A lone tryptophan sits on a strand of the target, a cold-shock DNA-binding domain protein, at a site that also offers phenylalanines, a tyrosine, loop lysines and a glutamate. The binder is a nanobody of 122 residues. All structures and binding effects described here are computed, and none has been tested by experiment.

Target sequence: MTVNNTFTGTVKWMNSKKGFGMIEAMIDDEMQDVFFHYSEIQTTGFKYLPETTPVKFELVRQTKSGSNGLKATKVVMNHN

Starting nanobody: EVQLVESGGGLVQPGGSLTLSCAASGSIGDDYDMAWYRQAPGKKRELVAGISSGGDTNYMDSVKGRFTISRDNAKNSVYLQMNSLRAEDTAVYYCAAILLDDYTYSPPERYWGQGTLVTVSS

Predicted starting complex, target first:
């Protein structure tokens, strides 16, 4: 049983005007798109995460008709 | 549909400085997020710094404290001030513009310049 809720990924795109974007991450052994809203960005002065920015996040799994239901929370830049 | 032209690249010694400029063919105002990327020979293109339409900035750790991104919407231009240059900063630098729109969960359109070469060498 996996209890890990922290994932790493790379920003696929962000629309700063709409305040959201997508992260690409390995989830359940598949590369998947994970939605994030800008309010989940947890760093002072890092409200814009352009494409290819490495990130860490906590995954929220939602069930909705017609979507994969993956949402990121507590998004931070991944400083490897 | 914007066209971007980078300039300001050249040969510089380690520890030196350069200012890169990115001139847009039209207004970039509130309609575009802007970023600088770079690509060294044999490597993938990587993010250097970004600046949103609202002026929020983001820097990769490798350049933070040495590089400064800025934008001047009146001149339809974006700049990258590069200080304390190192050999590993050698790359072709690309300006990118990311079109912001009101209606999408799809990726924004992205426009690239042709690049400007920066060589940091003894």
């Amino acid at each position: 049983m996996t209890v890990n809720n922290t994932f790493t990924g790379t920003v696929k795109w962000m629309n700063s005007k709409k305040g959201f974007g997508m992260i690409e991450a390995m989830i359940d052994d598949e590369m998947q798109d994970v939605f994030f809203h800008y309010s989940e960005i947890q760093t002072t002065g890092f409200k814009y995460l352009p494409e290819t920015t490495p990130v860490k996040f906590e995954l929220v799994r939602q069930t909705k008709s017609g979507s994969n239901g993956l949402k990121a929370t507590k998004v931070v830049m991944n400083h490897n | 549909e914007v066209q971007l032209v980078e300039s300001g690249g050249g040969l510089v010694q380690p520890g030196g400085s350069l200012t890169l400029s990115c001139a847009a063919s039209g207004s970039i105002g509130d309609d575009y997020d802007m970023a600088w990327y770079r690509q060294a020979p044999g490597k993938k293109r990587e993010l250097v710094a970004g600046i949103s339409s609202g002026g929020d900035t983001n820097y990769m750790d490798s350049v933070k404290g040495r590089f400064t991104i800025s934008r001047d919407n009146a001149k339809n231009s974006v700049y990258l001030q590069m200080n304390s240059l190192r050999a590993e900063d050698t790359a072709v630098y690309y300006c990118a513009a990311i079109l912001l729109d009101d209606y999408t969960y799809s990726p924004p359109e992205r426009y690239w310049g042709q690049g400007t070469l920066v060589t940091v060498s003894s």

Numbering runs sequentially along each chain and follows no antibody scheme. Each design is made from, and compared with, the best one so far, called the parent.

Does N58L make the association with the target less stable? No, it is predicted to become more stable. In CDR2, Asn58 hydrogen-bonds to the backbone of target Tyr48 and rests on Pro50. Leucine gives up that bond but lies against target Phe46, Pro50 and Met77, suggesting that this patch suits a nonpolar side chain. Although binder Asp101 loses its backbone bond to target Asn15, this design becomes the parent.

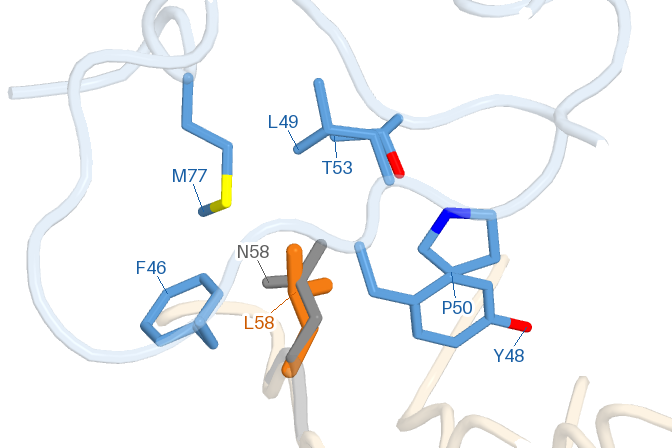
N58L is shown with the old side chain in gray, the new in orange, and target residues including Phe46, Pro50 and Met77 in blue. Dashes in these pictures mark polar contacts in a single prediction; the text counts only contacts that most of the models share.

If S52F goes into the binder, is the complex more or less stable? Far less stable, by prediction. The small Ser52 of CDR2 sits against target Tyr48, and with phenylalanine there is no reliable model of the complex. The ring probably lacks room, and the parent stays.

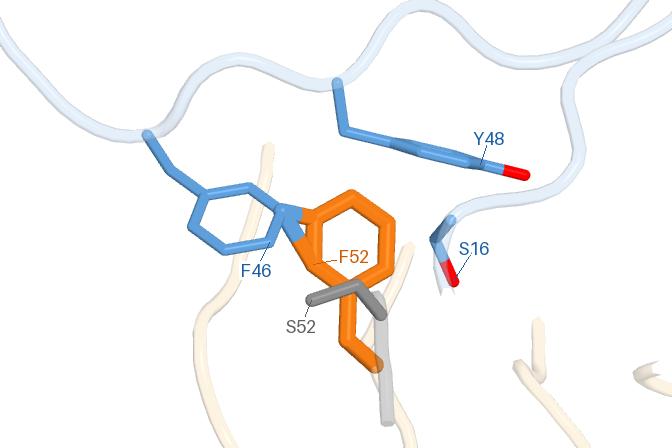
S52F is shown with target Ser16, Phe46 and Tyr48.

Suppose we introduce Y59S and P108L. What happens to binding? Predicted binding decreases, so neither swap is kept. Binder Tyr59 only grazes target Met77, while Pro108 in CDR3 lies against target Trp13 and Asn15. Proline often fits well against an aromatic face, but the new pose is uncertain and either swap could be responsible.

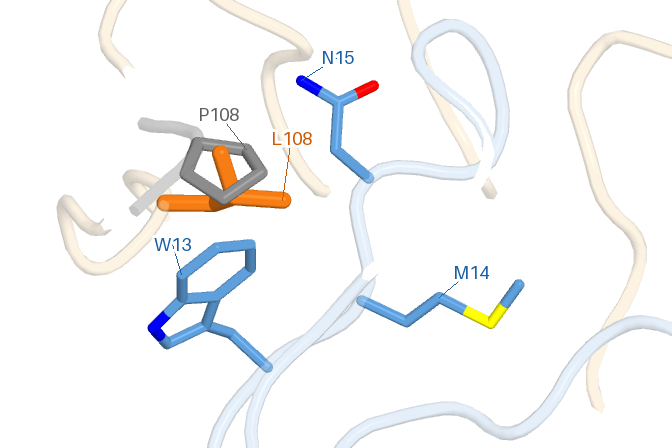
P108L is shown with target Trp13, Met14 and Asn15.

Which way does affinity move with D33N, T104Y and P107W? Sharply downward, as computed. In the parent, Asp33 hydrogen-bonds to target Ser16 and touches Tyr48, the backbone of Thr104 bonds to target Lys18, and Pro107 rests on target Trp13. The variant cannot be placed reliably and is dropped. Two large new rings may crowd CDR3, though the lost charge could also matter.

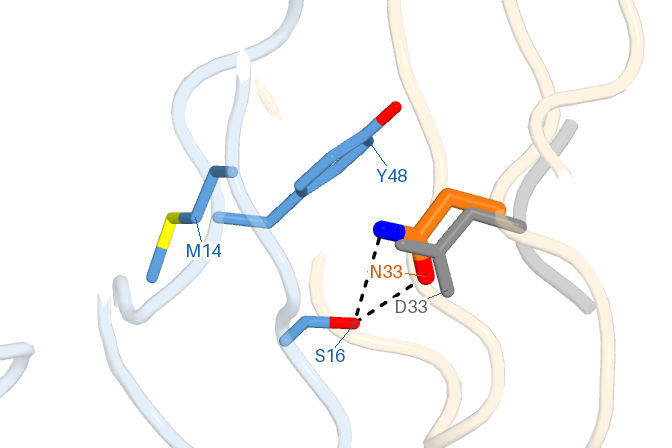
D33N is shown with target Met14, Ser16 and Tyr48.

Should we expect S52L, S53N and P108L to leave binding intact, or change it? Expect a large change for the worse. The parent's Ser52 meets target Tyr48, its Ser53 brushes Ser16, and its Pro108 meets Trp13 and Asn15. All three replacements are larger, so crowding is plausible, but no dependable pose confirms it. The parent stands.

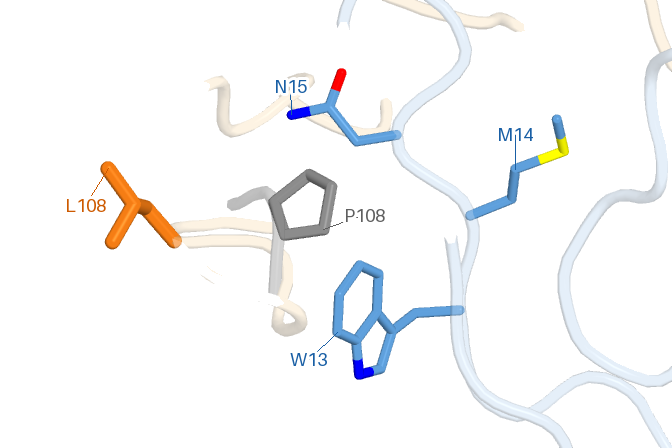
P108L is overlaid on the parent's pose, beside target Trp13, Met14 and Asn15.

Say we engineer I98Y and R110P into the binder. Gain, loss, or no real change? A large predicted gain, and both swaps carry forward. Ile98 in CDR3 hardly reaches target Tyr48, whereas Tyr98 lies against target Glu51 and hydrogen-bonds to it. Pro110 gives up the arginine's salt bridge to that glutamate. Elsewhere, binder Asp33 and Ser53 gain hydrogen bonds to target Ser16. The new bonds may outweigh the lost bridge, though the two swaps are not separated here.

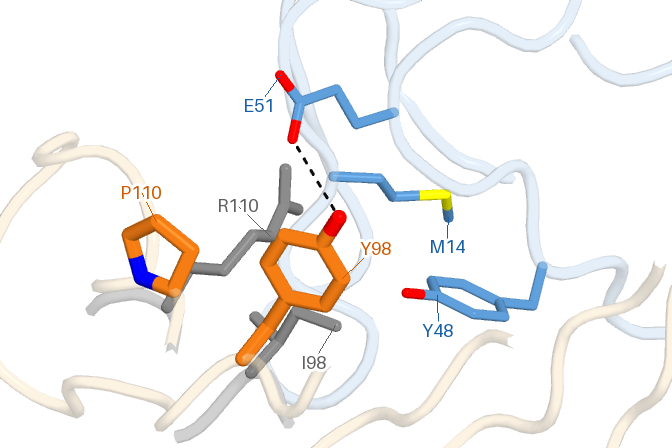
I98Y and R110P are shown with target Met14, Tyr48 and Glu51.

Does Y105F make the association less stable? No, the modelled association is more stable, and this becomes the parent. Without its hydroxyl, the CDR3 ring trades target Phe20 and Phe35 for Met22, in a nonpolar area that may suit phenylalanine. Binder Asp102 also exchanges a backbone bond to target Lys18 for packing and a salt bridge, while binder Pro108 leaves target Trp13.

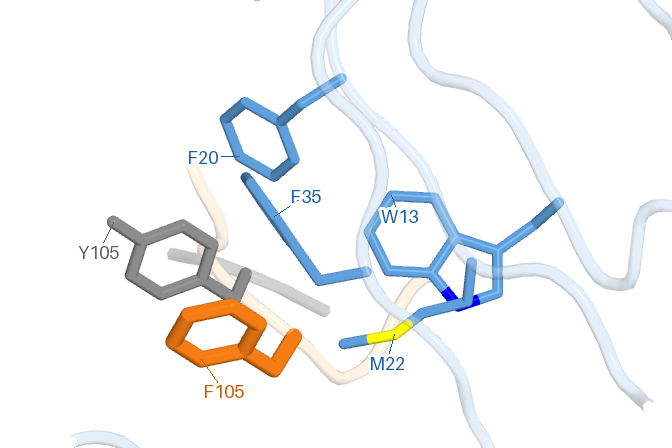
Y105F is shown with target Trp13, Phe20, Met22 and Phe35.

If Y59F goes in, is the complex more or less stable? About equally stable, by prediction. Either ring at this CDR2 position only skims target Met77, so the hydroxyl seems to matter little. Binder Ala35 gains packing against target Pro50, and binder Asp102 loses its packing against Lys18. The parent is retained.

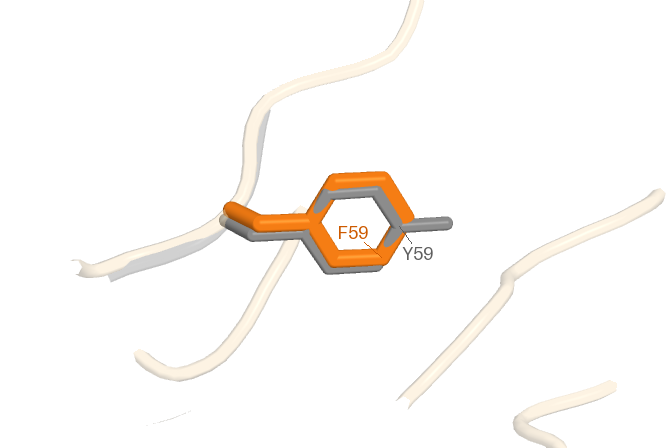
Y59F is shown with no target residue near enough to draw.

Suppose we introduce Y98E. What happens to binding? Predicted binding falls steeply. Where binder Tyr98 offers target Glu51 a ring and a hydrogen bond, glutamate puts one negative charge beside another, and repulsion is the likely cost. Binder Asp101 and Asp102 also lose contacts with target Asn15 and Lys18. Tyr98 stays.

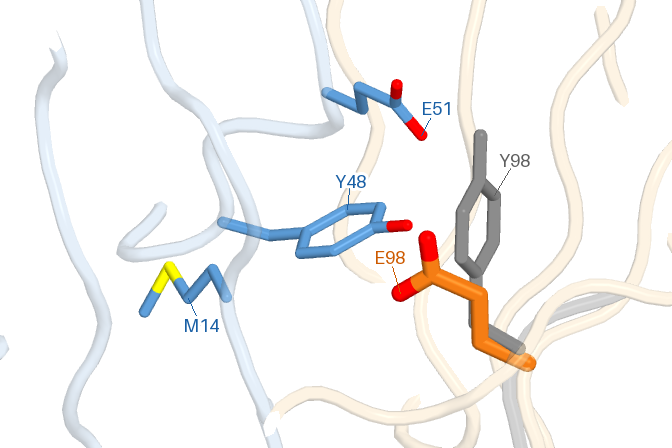
Y98E is shown with target Met14, Tyr48 and Glu51.

Which way does affinity move with D33L, S52W and Y98R? Far downward in the prediction, so the parent stays. Leucine cannot make the side-chain hydrogen bonds that aspartate can offer target Ser16, tryptophan adds bulk beside target Tyr48, and arginine replaces the ring on target Glu51. Arginine might seem a natural partner for glutamate, but with three swaps and no trustworthy pose its own effect is unknown.

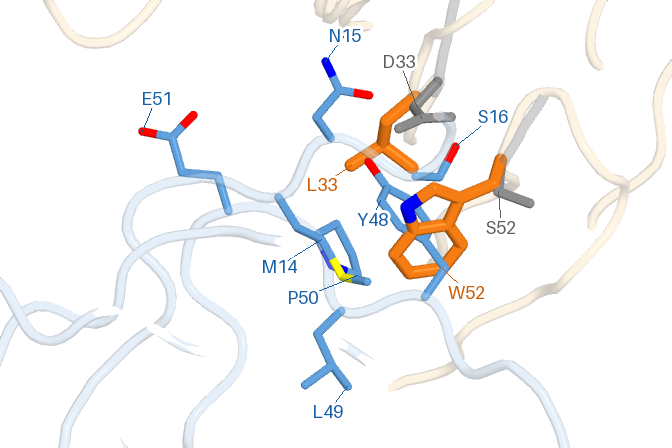
D33L and S52W are overlaid on the parent's pose, near target Ser16, Tyr48 and Glu51.

Should we expect G50Y and D101Q to leave binding intact? No, expect it to become much worse. Binder Gly50 lies just within reach of target Tyr48 and Pro50, and binder Asp101 bonds through its backbone to target Asn15. Glutamine could in principle keep that bond, which casts suspicion on tyrosine's bulk, but the pose is unresolved and neither swap is tested alone. Both are discarded.

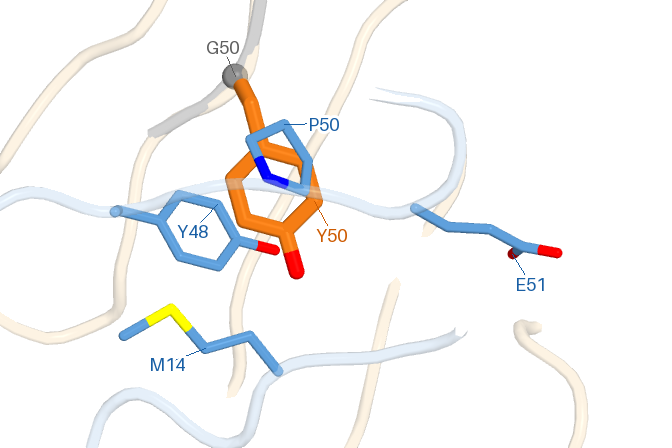
G50Y is overlaid on the parent's pose, near target Met14, Tyr48, Pro50 and Glu51.

Say we engineer in E109K. Gain, loss, or no real change? No real change is predicted, and the swap is not adopted. Neither side chain at this CDR3 position holds a lasting contact with the target, which may be why reversing the charge is tolerated. Binder Phe105 and Pro108 gain packing on target Phe20, Trp13 and Asn15, while binder Asp102 lets go of Lys18.

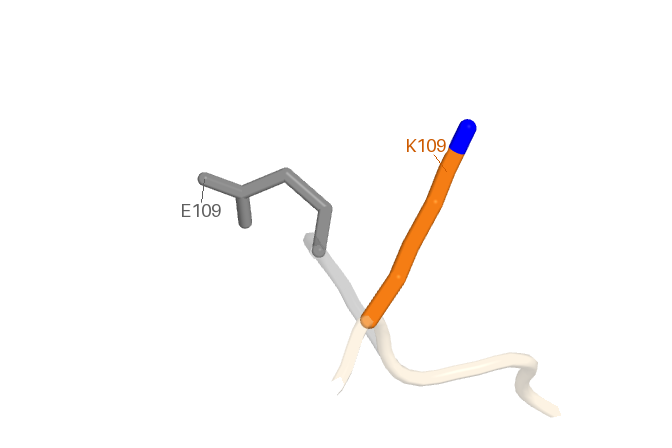
E109K is shown with no target residue within drawing range.

Does L100N make the association less stable? No, computed stability is about the same. Asparagine in CDR3 keeps leucine's contacts with target Asn15 and Lys17 and adds a hydrogen bond to the Ser16 backbone. Nearby packing grows, but binder Asp102 loses its salt bridge to target Lys18. An added hydrogen bond need not bring a net benefit, and the parent remains.

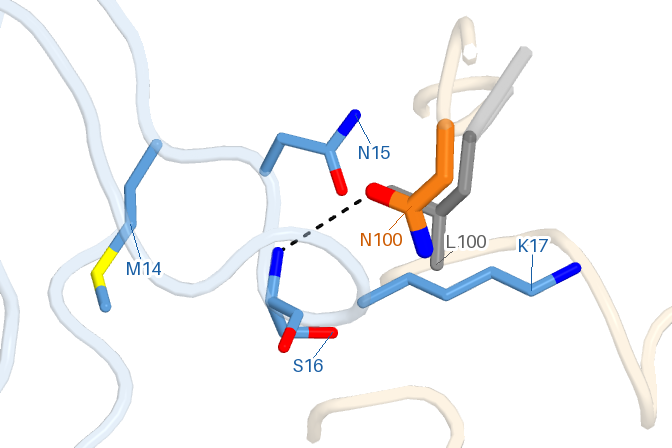
L100N is shown with target Met14, Asn15, Ser16 and Lys17.

If S52T, D56G and P107G go in, is the complex more or less stable? Much less stable, as modelled. Thr52 reaches target Ser16 and Phe46 as well as Tyr48, but the glycines nearly abandon the contacts of Asp56 with target Phe46 and Pro107 with target Trp13. Binder Asp33 and Asp101 also lose hydrogen bonds. Lost packing and floppier loops may both contribute, and the design is set aside.

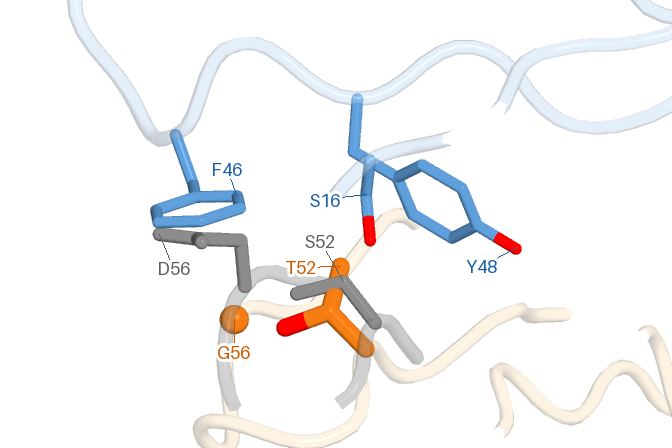
S52T and D56G are shown with target Ser16, Phe46 and Tyr48.

Suppose we introduce L58Y. What happens to binding? It is predicted to decrease greatly. The parent's Leu58 nestles among target Pro50, Thr53 and Met77, and the tyrosine variant finds no convincing pose. Since leucine also beats asparagine, the patch appears to favor a nonpolar group of moderate size. Leu58 stays.

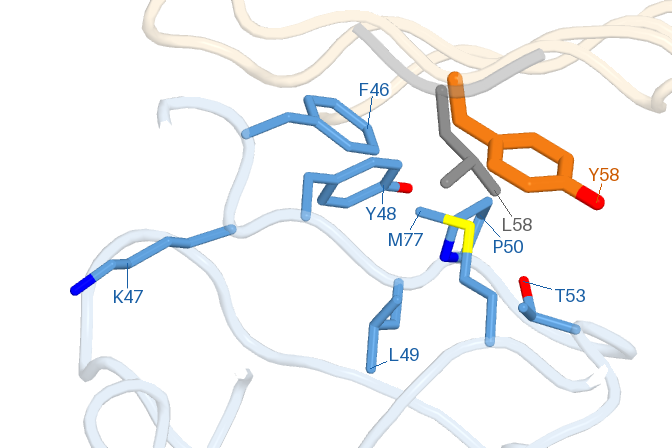
L58Y is shown with target residues including Phe46, Pro50, Thr53 and Met77.

Which way does affinity move with T57Q? Downward, by prediction, so threonine stays. This CDR2 residue merely trades a faint contact with target Lys47 for one with Phe46. Binder Asp102 loses its hold on target Lys18, but that also happens without penalty in E109K, so the contacts do not explain the drop.

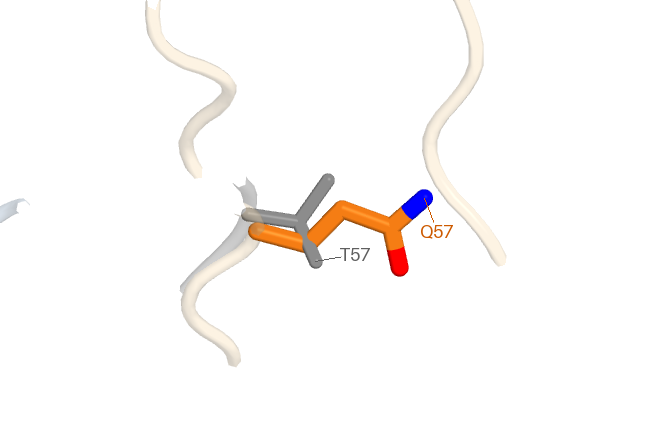
T57Q is shown with no target residue close enough to include.

Should we expect Y98L, T104V and P107Y to leave binding intact, or change it? Expect a change much for the worse. Leu98 loses target Glu51 and only grazes Met14, Val104 remains marginal, and Tyr107 meets target Lys12 instead of Trp13. The pose shifts, and contacts with target Pro54 and Lys18 disappear. Removing two anchors together probably unseats the binder, and none of these swaps is kept.

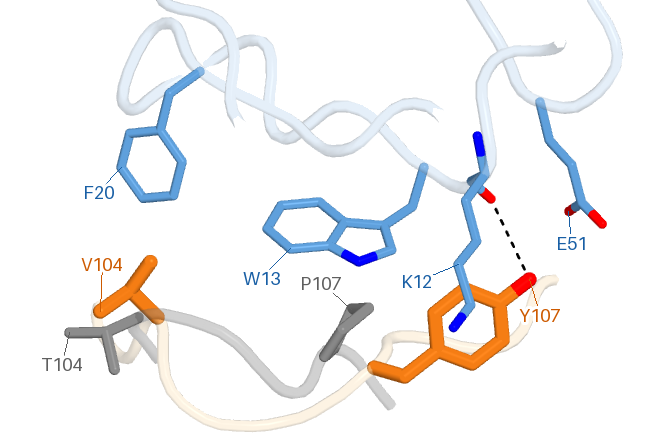
P107Y and T104V are shown with target Lys12, Trp13, Phe20 and Glu51.

Say we engineer S52F into the present parent. Gain, loss, or no real change? A large predicted loss, again without a reliable pose. Binder Ser52 still sits against target Tyr48, and the intervening CDR3 swaps apparently make no room for a ring. Serine stays.

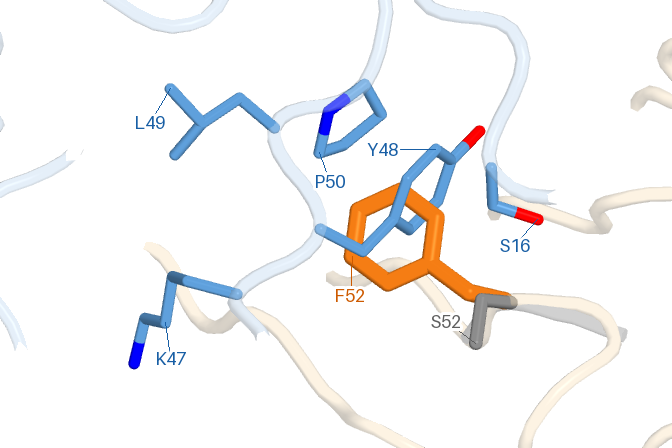
S52F is overlaid on the parent's pose, near target Ser16, Tyr48 and Pro50.

Do D31N, E109K and P110R make the association less stable? No, it is predicted to become more stable, and all three are kept. Asn31 in CDR1 gives up a salt bridge to target Lys17, Lys109 makes no lasting contact, and Arg110 restores the bridge to target Glu51 alongside binder Tyr98. Packing is gained on target Lys47, Phe20 and Trp13, while binder Met60 leaves target Met77 and binder Asp102 leaves Lys18. E109K alone is neutral, so the restored bridge is a plausible cause, though it is not isolated.

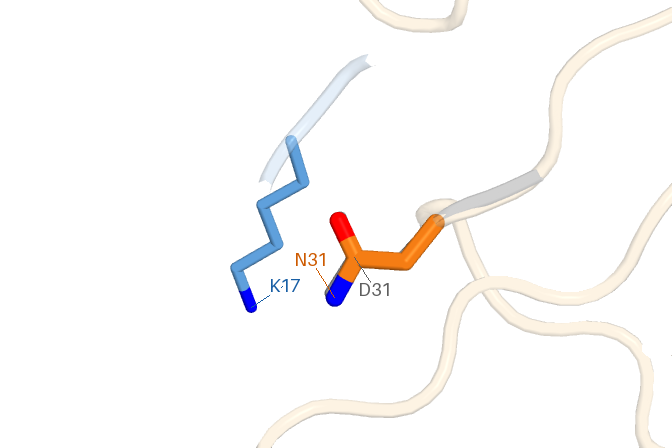
D31N is shown with target Lys17.

This last design is the best overall, with a confidently modelled interface and far better predicted binding than the start. It carries D31N, N58L, I98Y, Y105F and E109K, with position 110 back to arginine.

Final nanobody: EVQLVESGGGLVQPGGSLTLSCAASGSIGDNYDMAWYRQAPGKKRELVAGISSGGDTLYMDSVKGRFTISRDNAKNSVYLQMNSLRAEDTAVYYCAAYLLDDYTFSPPKRYWGQGTLVTVSS

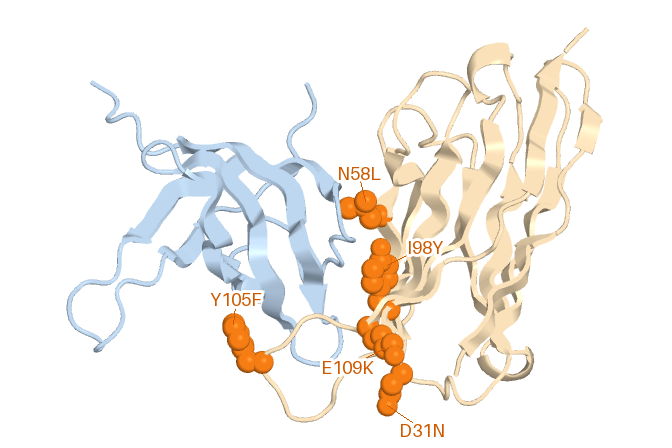
The final complex is shown with the target in pale blue, the binder in pale orange, and side chains that differ from the start as orange spheres.

What does this target want from a binder? The predictions favor meeting its Glu51 with a hydrogen-bonding ring, Tyr98, joined in the best design by Arg110 and a bond from Tyr37 to the glutamate's backbone. They favor a medium-sized nonpolar residue, Leu58, against target Pro50 and Met77, and Phe105 on the surface around target Phe20 and Phe35. The best design also keeps Pro107 and Pro108 on target Trp13, and uses polar Asp33, Ser53, Asp101 and Asp102 to hold the target's stretch from Asn15 to Lys17.

The predictions disfavor a negative charge at binder position 98, a large ring at 52 or 58, and glutamine at 57. Enlarging Gly50 or replacing Asp33, Pro107 or Pro108 also looks risky, although that evidence comes only from combined swaps. Beside the target's Tyr48, the safest predicted choice is to keep binder positions 50 and 52 small.